Biochemist: A phenylalanine on one helix sits amid the antibody loops at this site. The target is an Hha/YmoA family nucleoid-associated regulatory protein from Enterobacterales, and the binder is an Fv, numbered sequentially along each chain.

The target sequence is: MAEEKTKIEYVMQLRRCQKRETFDTVVASMKEKLSGAELFKFLSAVDHRMAELATGKYYDKVPKEVWRLVK

The starting Fv is: VH: EVQLVESGGALVQPGRSLRLSCAASGFTIGSYPMHWVRQAPGKGLEWVSGIFSGSFPIGYADSVKGRFTISRDNAKNSLYLQVNSLRAEDTALYYCVKAEIIDEDGDNVFIIFDYWGQGTLVTVSS VL: DIVMTQFPLSLPVTPGEPASISCRSSQSLLYSDGTNLLDWYLQKPGQSPQLLIYLASDRASGVPDRFSGSGSGTDFTLKISRVEAEDVGVYYCMQTLKPPTFGQGTRLEIK

Predicted structure:
């Protein structure tokens, strides 16, 4: 059974990826393991982490104005 | 006002390919999960595929895996479905669907299908 | 895949009377936080589906309060307290706990 995590736990897991290659590998692996609602939660965490990478800042909740900058 | 306009449906022979398009207006397509749902004539609804807000495919129905590819072009505010190796059972009205994300302060993410287009008809017949 | 079963498949109703539509899933739709991942859609004649109820019991914007949803786990019900002519069409339940699947639909008709 896949382990459930909170969105912020997924974000913290993604923050530990030091290289883009590692990040991409983790994302691909999780997409194969997760489905439905848990997959949506994980993908929301991926979007959150992408916003952090684009702005160079960590967020607890990504501000709405940051979403405009990263589309 | 949210609008979704599908196009690209046609009458085709089995084994052929089509590219279905969905032009979105009234919202930024890249900010929401998008889906294709189909309805065979006189039948119920069947989810086909989805793509999440970061352009990550969510998945495909088993009946279309390996033959259909979902994609999105944010610059054109458009969703696509490449439908290859078409079969008679793919005959259906194909709806473009916008999902809404229900985010209860970030811990759970649920989606609902809040806007549907008018559909584009694909008919696969010899 | 989660199989969604609706009943009845056909529901003739006298205007002004209540209607009740049932939806059963092959496995529980209860997510770990207690949320039921079950939505209801109405497809009026000649139209695209429209959202009525989400998360089992929440009405979508603009949906009259004569529509209500209830249930948990595997058994869900959509109720219309007083059926009106504009309520005719096919009602579908849908789950999103796993890759989305729909019930086969319930056709509501005026007698």
């Amino acid at each position: 059974m896949a382990e459930e995590k909170t969105k912020i736990e997924y974000v913290m897991q993604l923050r530990r990826c030091q290289k883009r290659e590692t990040f991409d590998t983790v994302v691909a692996s999780m997409k194969e393991k997760l489905s439905g609602a848990e997959l949506f939660k994980f993908l929301s965490a991926v979007d959150h982490r992408m916003a952090e990478l684009a702005t160079g800042k960590y967020y607890d909740k990504v501000p709405k104005e940051v979403w405009r900058l990263v589309k | 006002e949210v609008q979704l306009v599908e196009s690209g449906g046609a009458l085709v022979q089995p084994g052929r390919s089509l590219r279905l398009s969905c032009a979105a207006s009234g919202f930024t397509i890249g900010s929401y999960p998008m889906h294709w749902v189909r309805q065979a004539p006189g039948k119920g609804l069947e989810w086909v595929s989805g793509i999440f807000s970061g352009s990550f495919p969510i998945g495909y129905a088993d009946s279309v895996k390996g033959r259909f590819t979902i994609s999105r072009d944010n610059a054109k505010n458009s969703l696509y479905l490449q439908v290859n190796s078409l079969r008679a059972e793919d005959t259906a009205l194909y709806y473009c669907v916008k999902a809404e994300i229900i985010d209860e302060d970030g811990d759970n993410v649920f989606i609902i299908f809040d806007y549907w287009g008018q559909g584009t008809l694909v008919t696969v017949s010899s | 895949d989660i199989v969604m079963t609706q009943f009845p498949l056909s529901l003739p109703v006298t205007p002004g009377e209540p209607a009740s539509i049932s939806c059963r899933s092959s496995q529980s739709l209860l997510y770990s936080d207690g949320t039921n991942l079950l939505d209801w859609y109405l497809q009026k004649p000649g139209q695209s589906p429209q959202l009525l109820i989400y998360l089992a019991s929440d009405r979508a914007s603009g949906v009259p309060d004569r529509f209500s949803g209830s249930g948990s786990g595997t058994d869900f019900t959509l109720k219309i307290s007083r059926v009106e002519a504009e309520d005719v069409g096919v009602y579908y339940c849908m789950q999103t706990l796993k890759p989305p699947t729909f019930g086969q639909g319930t056709r509501l008709e005026i007698k």

Structural biologist: That phenylalanine is target F40. Every structure and outcome we discuss is computed, not measured. I mark antibody residues VH or VL; unmarked ones belong to the target.

Biochemist: With the starting Fv as the baseline, what does VH D103->Y do?

Structural biologist: Computed binding goes down sharply. This CDR-H3 aspartate forms a salt bridge with K7, which neutral tyrosine cannot replace. That may be the cause, though the variant cannot be placed reliably.

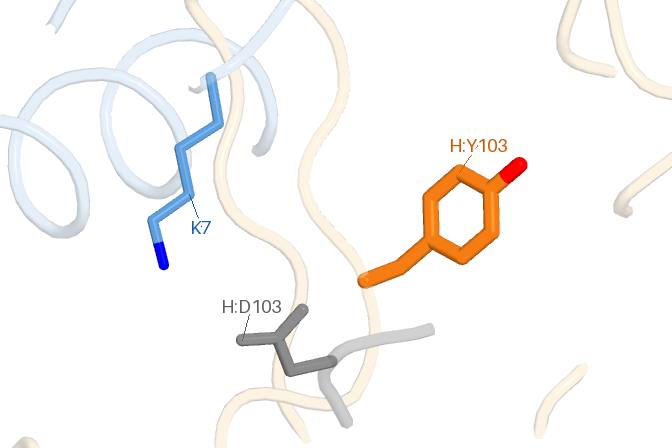
VH D103->Y is overlaid on the earlier pose near target K7, with the old side chain gray, the new one orange and target residues blue. Throughout, dashed lines are the polar contacts of just the one model drawn; the text follows the consensus of the predictions, so the two can differ.

Biochemist: And VL Y31->F, in CDR-L1?

Structural biologist: It is about level by the score, so tyrosine stays. Phenylalanine still rests against A37 but gives up hydrogen bonds to E38 and K41, suggesting that the hydroxyl adds little overall.

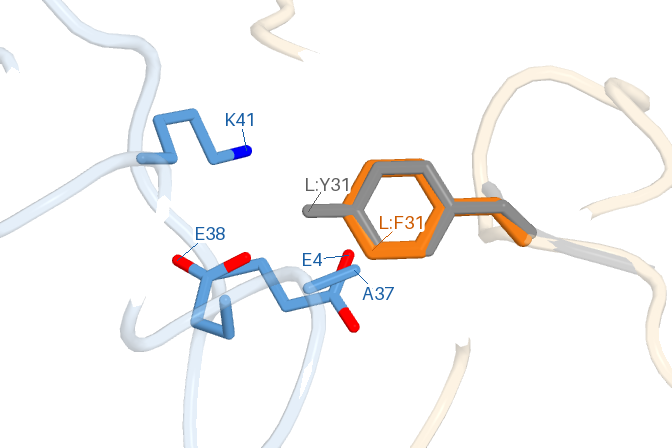
VL Y31->F is shown with target E4, A37, E38 and K41.

Biochemist: What about VH F52->M, in CDR-H2?

Structural biologist: The modelled interface improves, and this becomes the baseline. Methionine keeps the ring's contacts with F40, L43 and S44 and also reaches D47, perhaps because a flexible chain fits the helix better. VH P33 now meets F40, although VH S53 loses its hydrogen bond to D47 and VH V109 leaves S44.

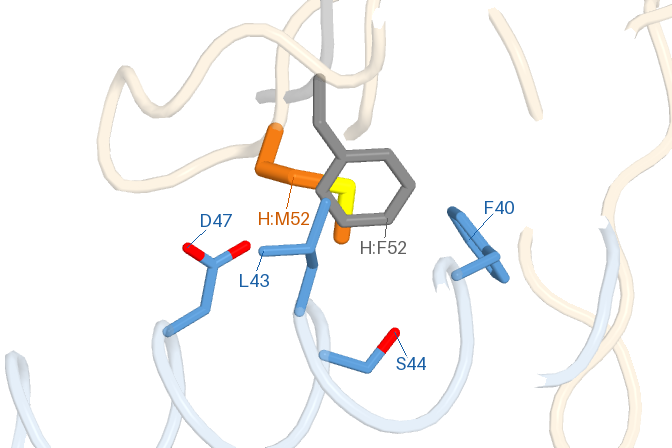
VH F52->M appears beside target F40, L43, S44 and D47.

Biochemist: How does VH G30->V + VH D105->W + VH F110->W fare?

Structural biologist: It is inferior by the score. Valine turns a glancing contact with W67 into packing, but neither CDR-H3 tryptophan finds a steady partner, and VH D107 loses T6. The added bulk may disturb that loop, though no substitution is tested alone.

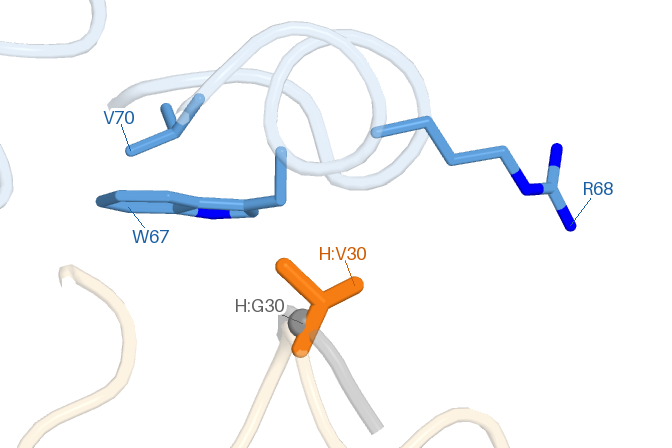
VH G30->V is drawn with target W67, R68 and V70.

Biochemist: What happens with VH N108->L?

Structural biologist: It is predicted to destabilize the complex. This CDR-H3 asparagine hydrogen-bonds to K41, and leucine is similar in size but has no polar group to offer a lysine. With the new pose uncertain, that explanation is an inference.

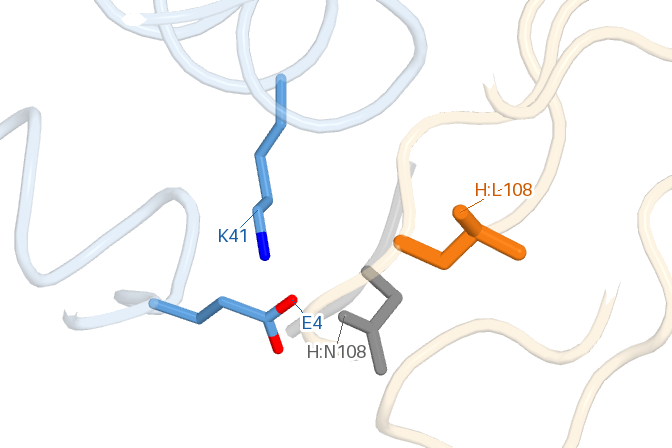
VH N108->L is shown with target E4 and K41.

Biochemist: And VH D105->Y + VH N108->I + VL S32->M?

Structural biologist: The modelled interface deteriorates severely, leaving no dependable pose. VH D105 has no steady partner in the baseline, but VH N108 hydrogen-bonds to K41 and VL S32 to E4. Hydrophobic replacements probably suit those charged neighbours poorly.

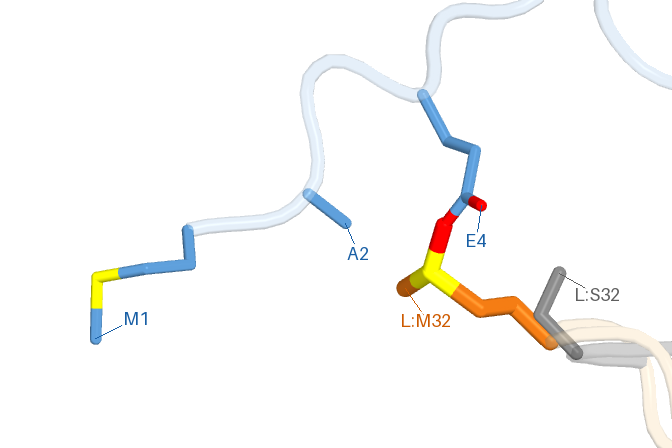
VL S32->M appears with target M1, A2 and E4.

Biochemist: What does VH P57->V do in CDR-H2?

Structural biologist: Computed binding goes up, and valine joins the baseline. The backbone hydrogen bond to K31 persists, while VH S53 regains its bond to D47 and VH V109 returns to S44. Removing proline's constraint may let the loop settle more comfortably.

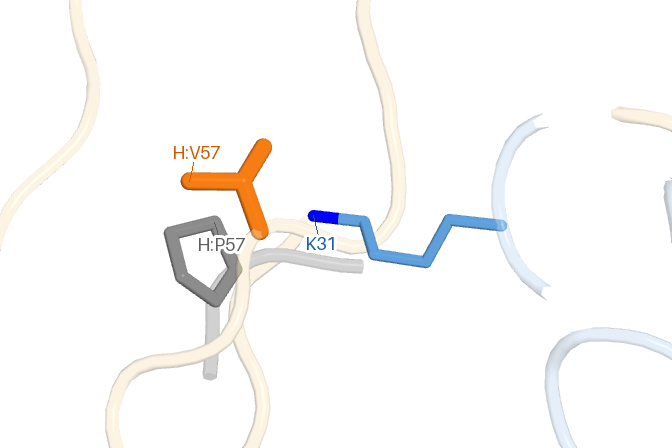
VH P57->V is drawn beside target K31.

Biochemist: How about VH M52->G + VH S53->Q + VH S55->G?

Structural biologist: That design is inferior by the score. Glycine abandons methionine's packing against F40, L43 and S44 and only grazes D47. Glutamine keeps the backbone bond to D47 but lacks serine's side-chain bond. The faint contact of VH S55 with K71 disappears, as do the backbone bonds from VH G106 to K7 and I8. Lost packing and a looser loop are both plausible causes.

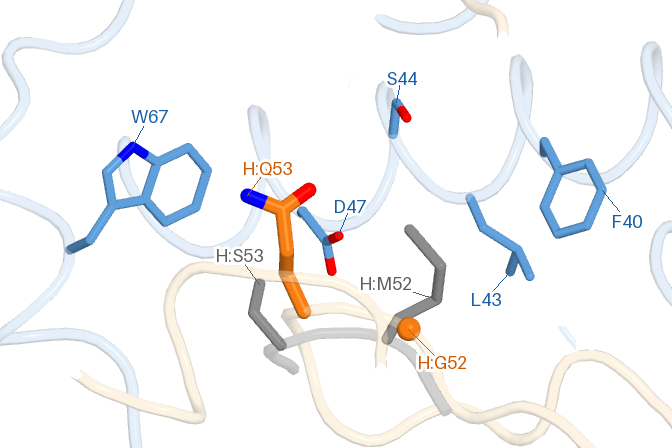
VH M52->G + VH S53->Q is shown with target F40, L43, S44, D47 and W67.

Biochemist: On the other chain, what of VL Y31->T + VL S32->N + VL P99->S?

Structural biologist: Computed binding goes down steeply. The original residues contact A37, E38, K41 and E4, with the proline just brushing G36. Since phenylalanine is tolerated at VL 31, losing the ring may matter, but three substitutions and an unreliable pose leave that open.

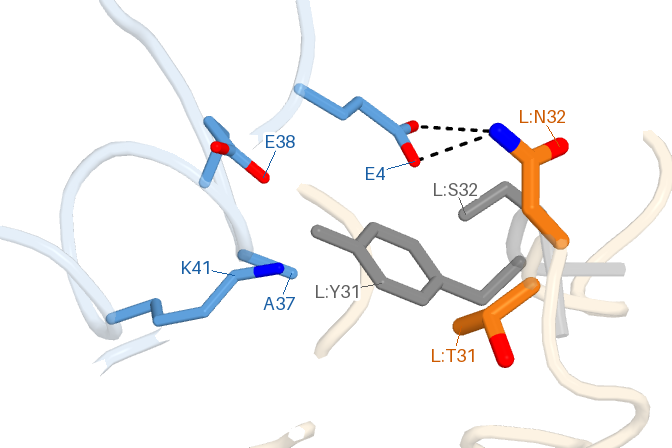
VL Y31->T + VL S32->N appears with target E4, A37, E38 and K41.

Biochemist: And VH S53->R by itself?

Structural biologist: It is predicted to stabilize the complex and is carried forward. Arginine retains the backbone bond to D47, adds a salt bridge to it and lies against W67. A long, positive side chain seems well matched to an acid beside an aromatic ring. VH F56 also gains M50. CDR-H3 trades the VH D103 salt bridge and VH G106 backbone bonds for contacts from VH E104 to K7 and VH D105 to K61.

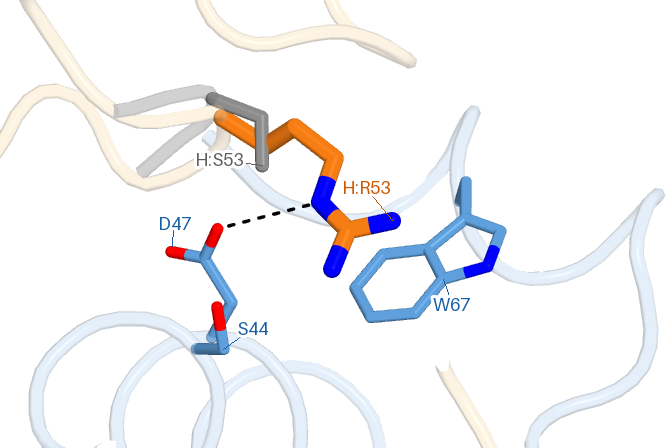
VH S53->R is drawn with target S44, D47 and W67.

Biochemist: What comes of VH I101->V + VH N108->Q + VL Y31->I?

Structural biologist: It is far inferior by the score. Valine still meets F40 and VH V109 gains K7, but neither glutamine nor isoleucine holds a steady contact. K41 thus loses two partners, and A37 loses the aromatic ring, which together may explain the drop.

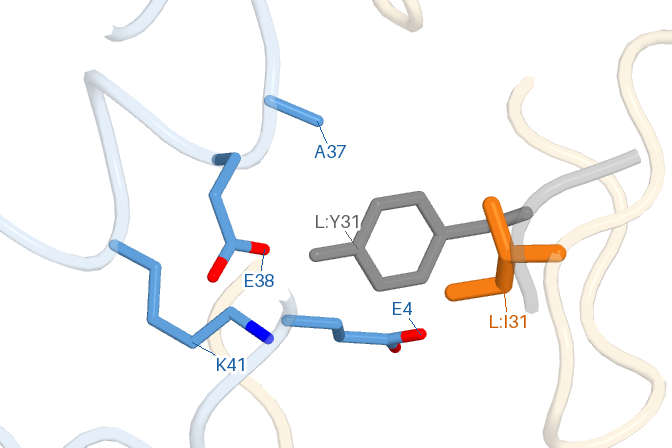
VL Y31->I is shown with target E4, A37, E38 and K41.

Biochemist: And VH G30->S + VH E104->R + VH I111->R?

Structural biologist: The modelled interface improves, so all three enter the baseline. Serine only skims W67 and R68, VH R104 loses the backbone bond to K7, and VH R111 packs against F40 as isoleucine does. Elsewhere VH T28 gains R68, VH I58 gains F40 and VH V109 gains K7, while VH D105 leaves K61. The benefit may be indirect and cannot be assigned to one substitution.

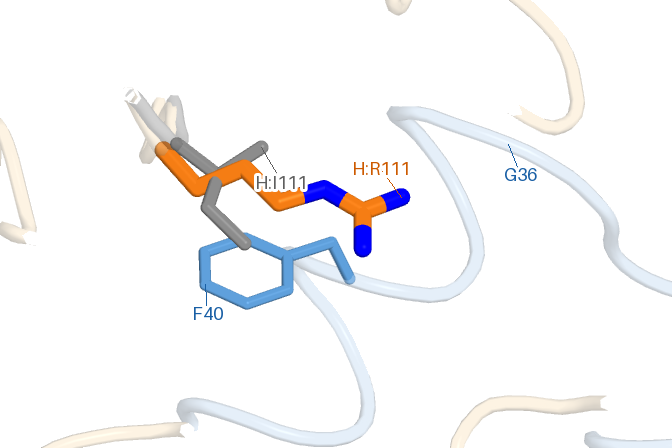
VH I111->R appears beside target G36 and F40.

Biochemist: What about VH P33->W + VH F56->W + VL L97->M?

Structural biologist: It is predicted to destabilize the complex greatly. VH W33 reaches beyond F40 to L43, S44 and D47, VH W56 shifts from V46 and M50 toward F23 and D24, and VL M97 keeps the backbone bond to A37. However, VH M52 loses F40 and VH T28 loses R68. The large rings may win their contacts by displacing a better arrangement.

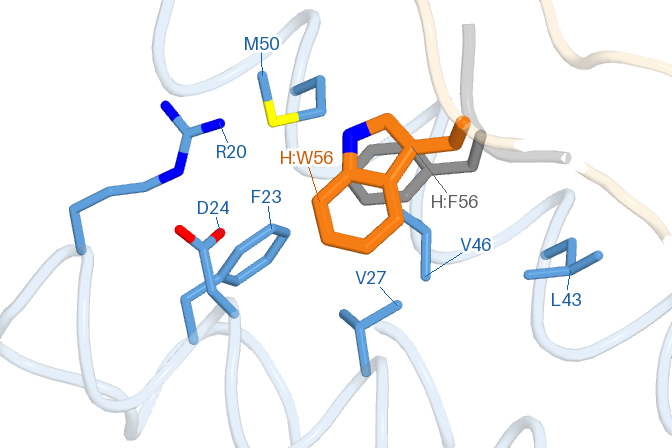
VH F56->W is drawn with target residues including F23, D24, V27, V46 and M50.

Biochemist: How does VH S30->R + VH I101->V + VH R111->P compare?

Structural biologist: Computed binding is essentially unchanged, and the baseline stands. The new arginine lies against W67 and R68 and hydrogen-bonds to the V70 backbone, but VH T28 loses its hold on R68, possibly cancelling the gain. Valine and proline both contact F40.

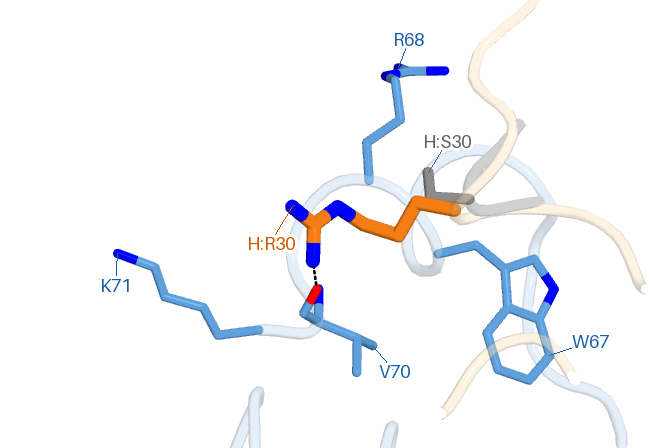
VH S30->R is shown with target W67, R68, V70 and K71.

Biochemist: What does VH R53->Q do?

Structural biologist: The modelled interface deteriorates. Glutamine preserves the backbone bond and packing with D47 but loses the salt bridge and W67, and VH T28 no longer packs against R68. This single substitution supports the idea that arginine's charge and reach matter.

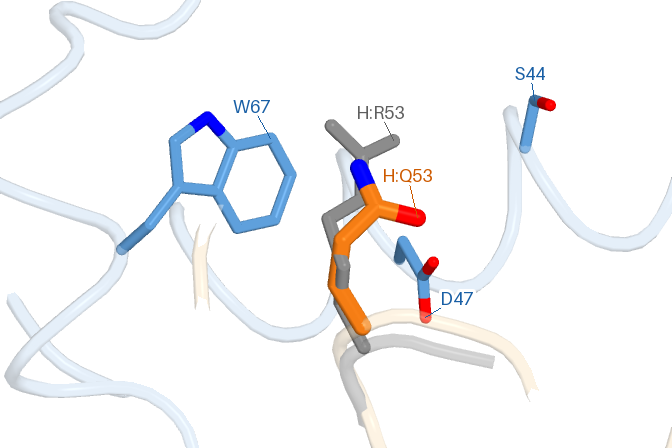
VH R53->Q appears with target S44, D47 and W67.

Biochemist: And VH T28->N + VH F56->I + VL L97->F?

Structural biologist: It is superior by the score and becomes the baseline. Asparagine keeps only a faint contact with R68, isoleucine exchanges V27, V46 and M50 for K31, and phenylalanine retains the backbone bond to A37. These contacts do not explain the gain.

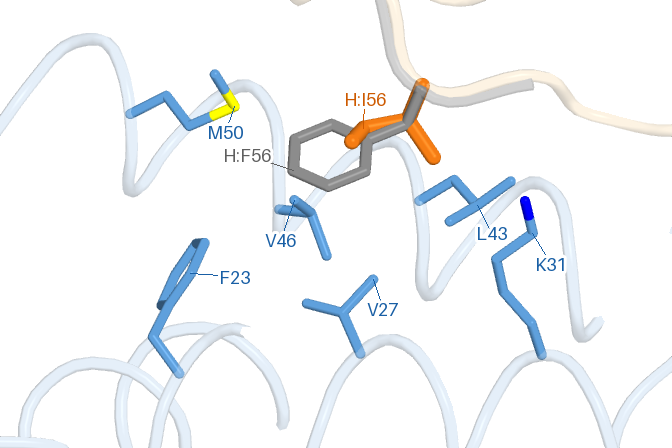
VH F56->I is drawn with target residues including V27, K31, V46 and M50.

Biochemist: What about VL F97->W, in CDR-L3?

Structural biologist: Computed binding holds about steady, so phenylalanine remains. Both residues bond to A37 backbone to backbone, which may be why ring size makes little difference.

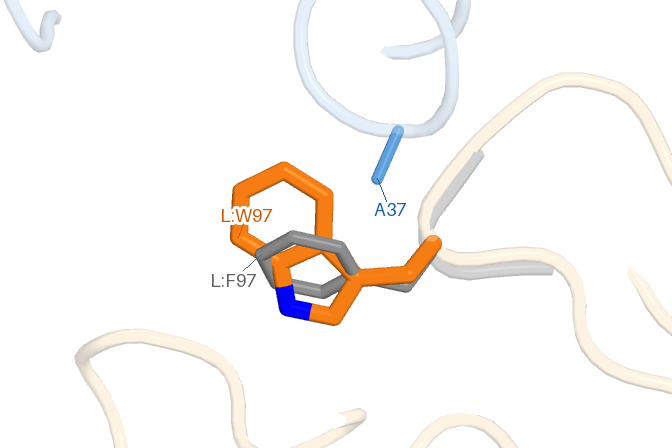
VL F97->W is shown beside target A37.

Biochemist: Which design is best overall?

Structural biologist: It carries VH T28->N + VH G30->S + VH F52->M + VH S53->R + VH F56->I + VH P57->V + VH E104->R + VH I111->R + VL L97->F. It is far superior to the start by the score, with a confidently predicted interface.

Its sequence is: VH: EVQLVESGGALVQPGRSLRLSCAASGFNISSYPMHWVRQAPGKGLEWVSGIMRGSIVIGYADSVKGRFTISRDNAKNSLYLQVNSLRAEDTALYYCVKAEIIDRDGDNVFRIFDYWGQGTLVTVSS VL: DIVMTQFPLSLPVTPGEPASISCRSSQSLLYSDGTNLLDWYLQKPGQSPQLLIYLASDRASGVPDRFSGSGSGTDFTLKISRVEAEDVGVYYCMQTFKPPTFGQGTRLEIK

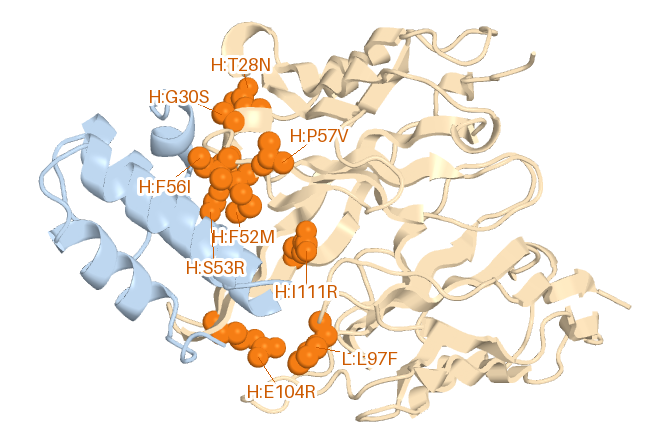
The final complex shows the target in pale blue, the binder in pale orange and the substituted side chains as orange spheres.

Biochemist: So what does this target want from a binder?

Structural biologist: The predictions favor packing around F40, supplied by VH P33, VH M52, VH I58, VH V109 and VH R111. Single substitutions support flexible methionine at VH 52, arginine at VH 53 to span D47 and W67, and valine over proline at VH 57.

Around that core, they favor polar partners for charged residues: VH D103 for K7, VH N108 for K41 and, less certainly, VL S32 for E4. An aromatic ring at VL 31 appears to suit A37, while VL 97 bonds through its backbone and accepts either phenylalanine or tryptophan.

They argue against hydrophobic replacements for those polar partners. From combined substitutions only, they also caution against glycine at VH 52, losing the ring at VL 31, and crowding VH 33 and VH 56 with tryptophans.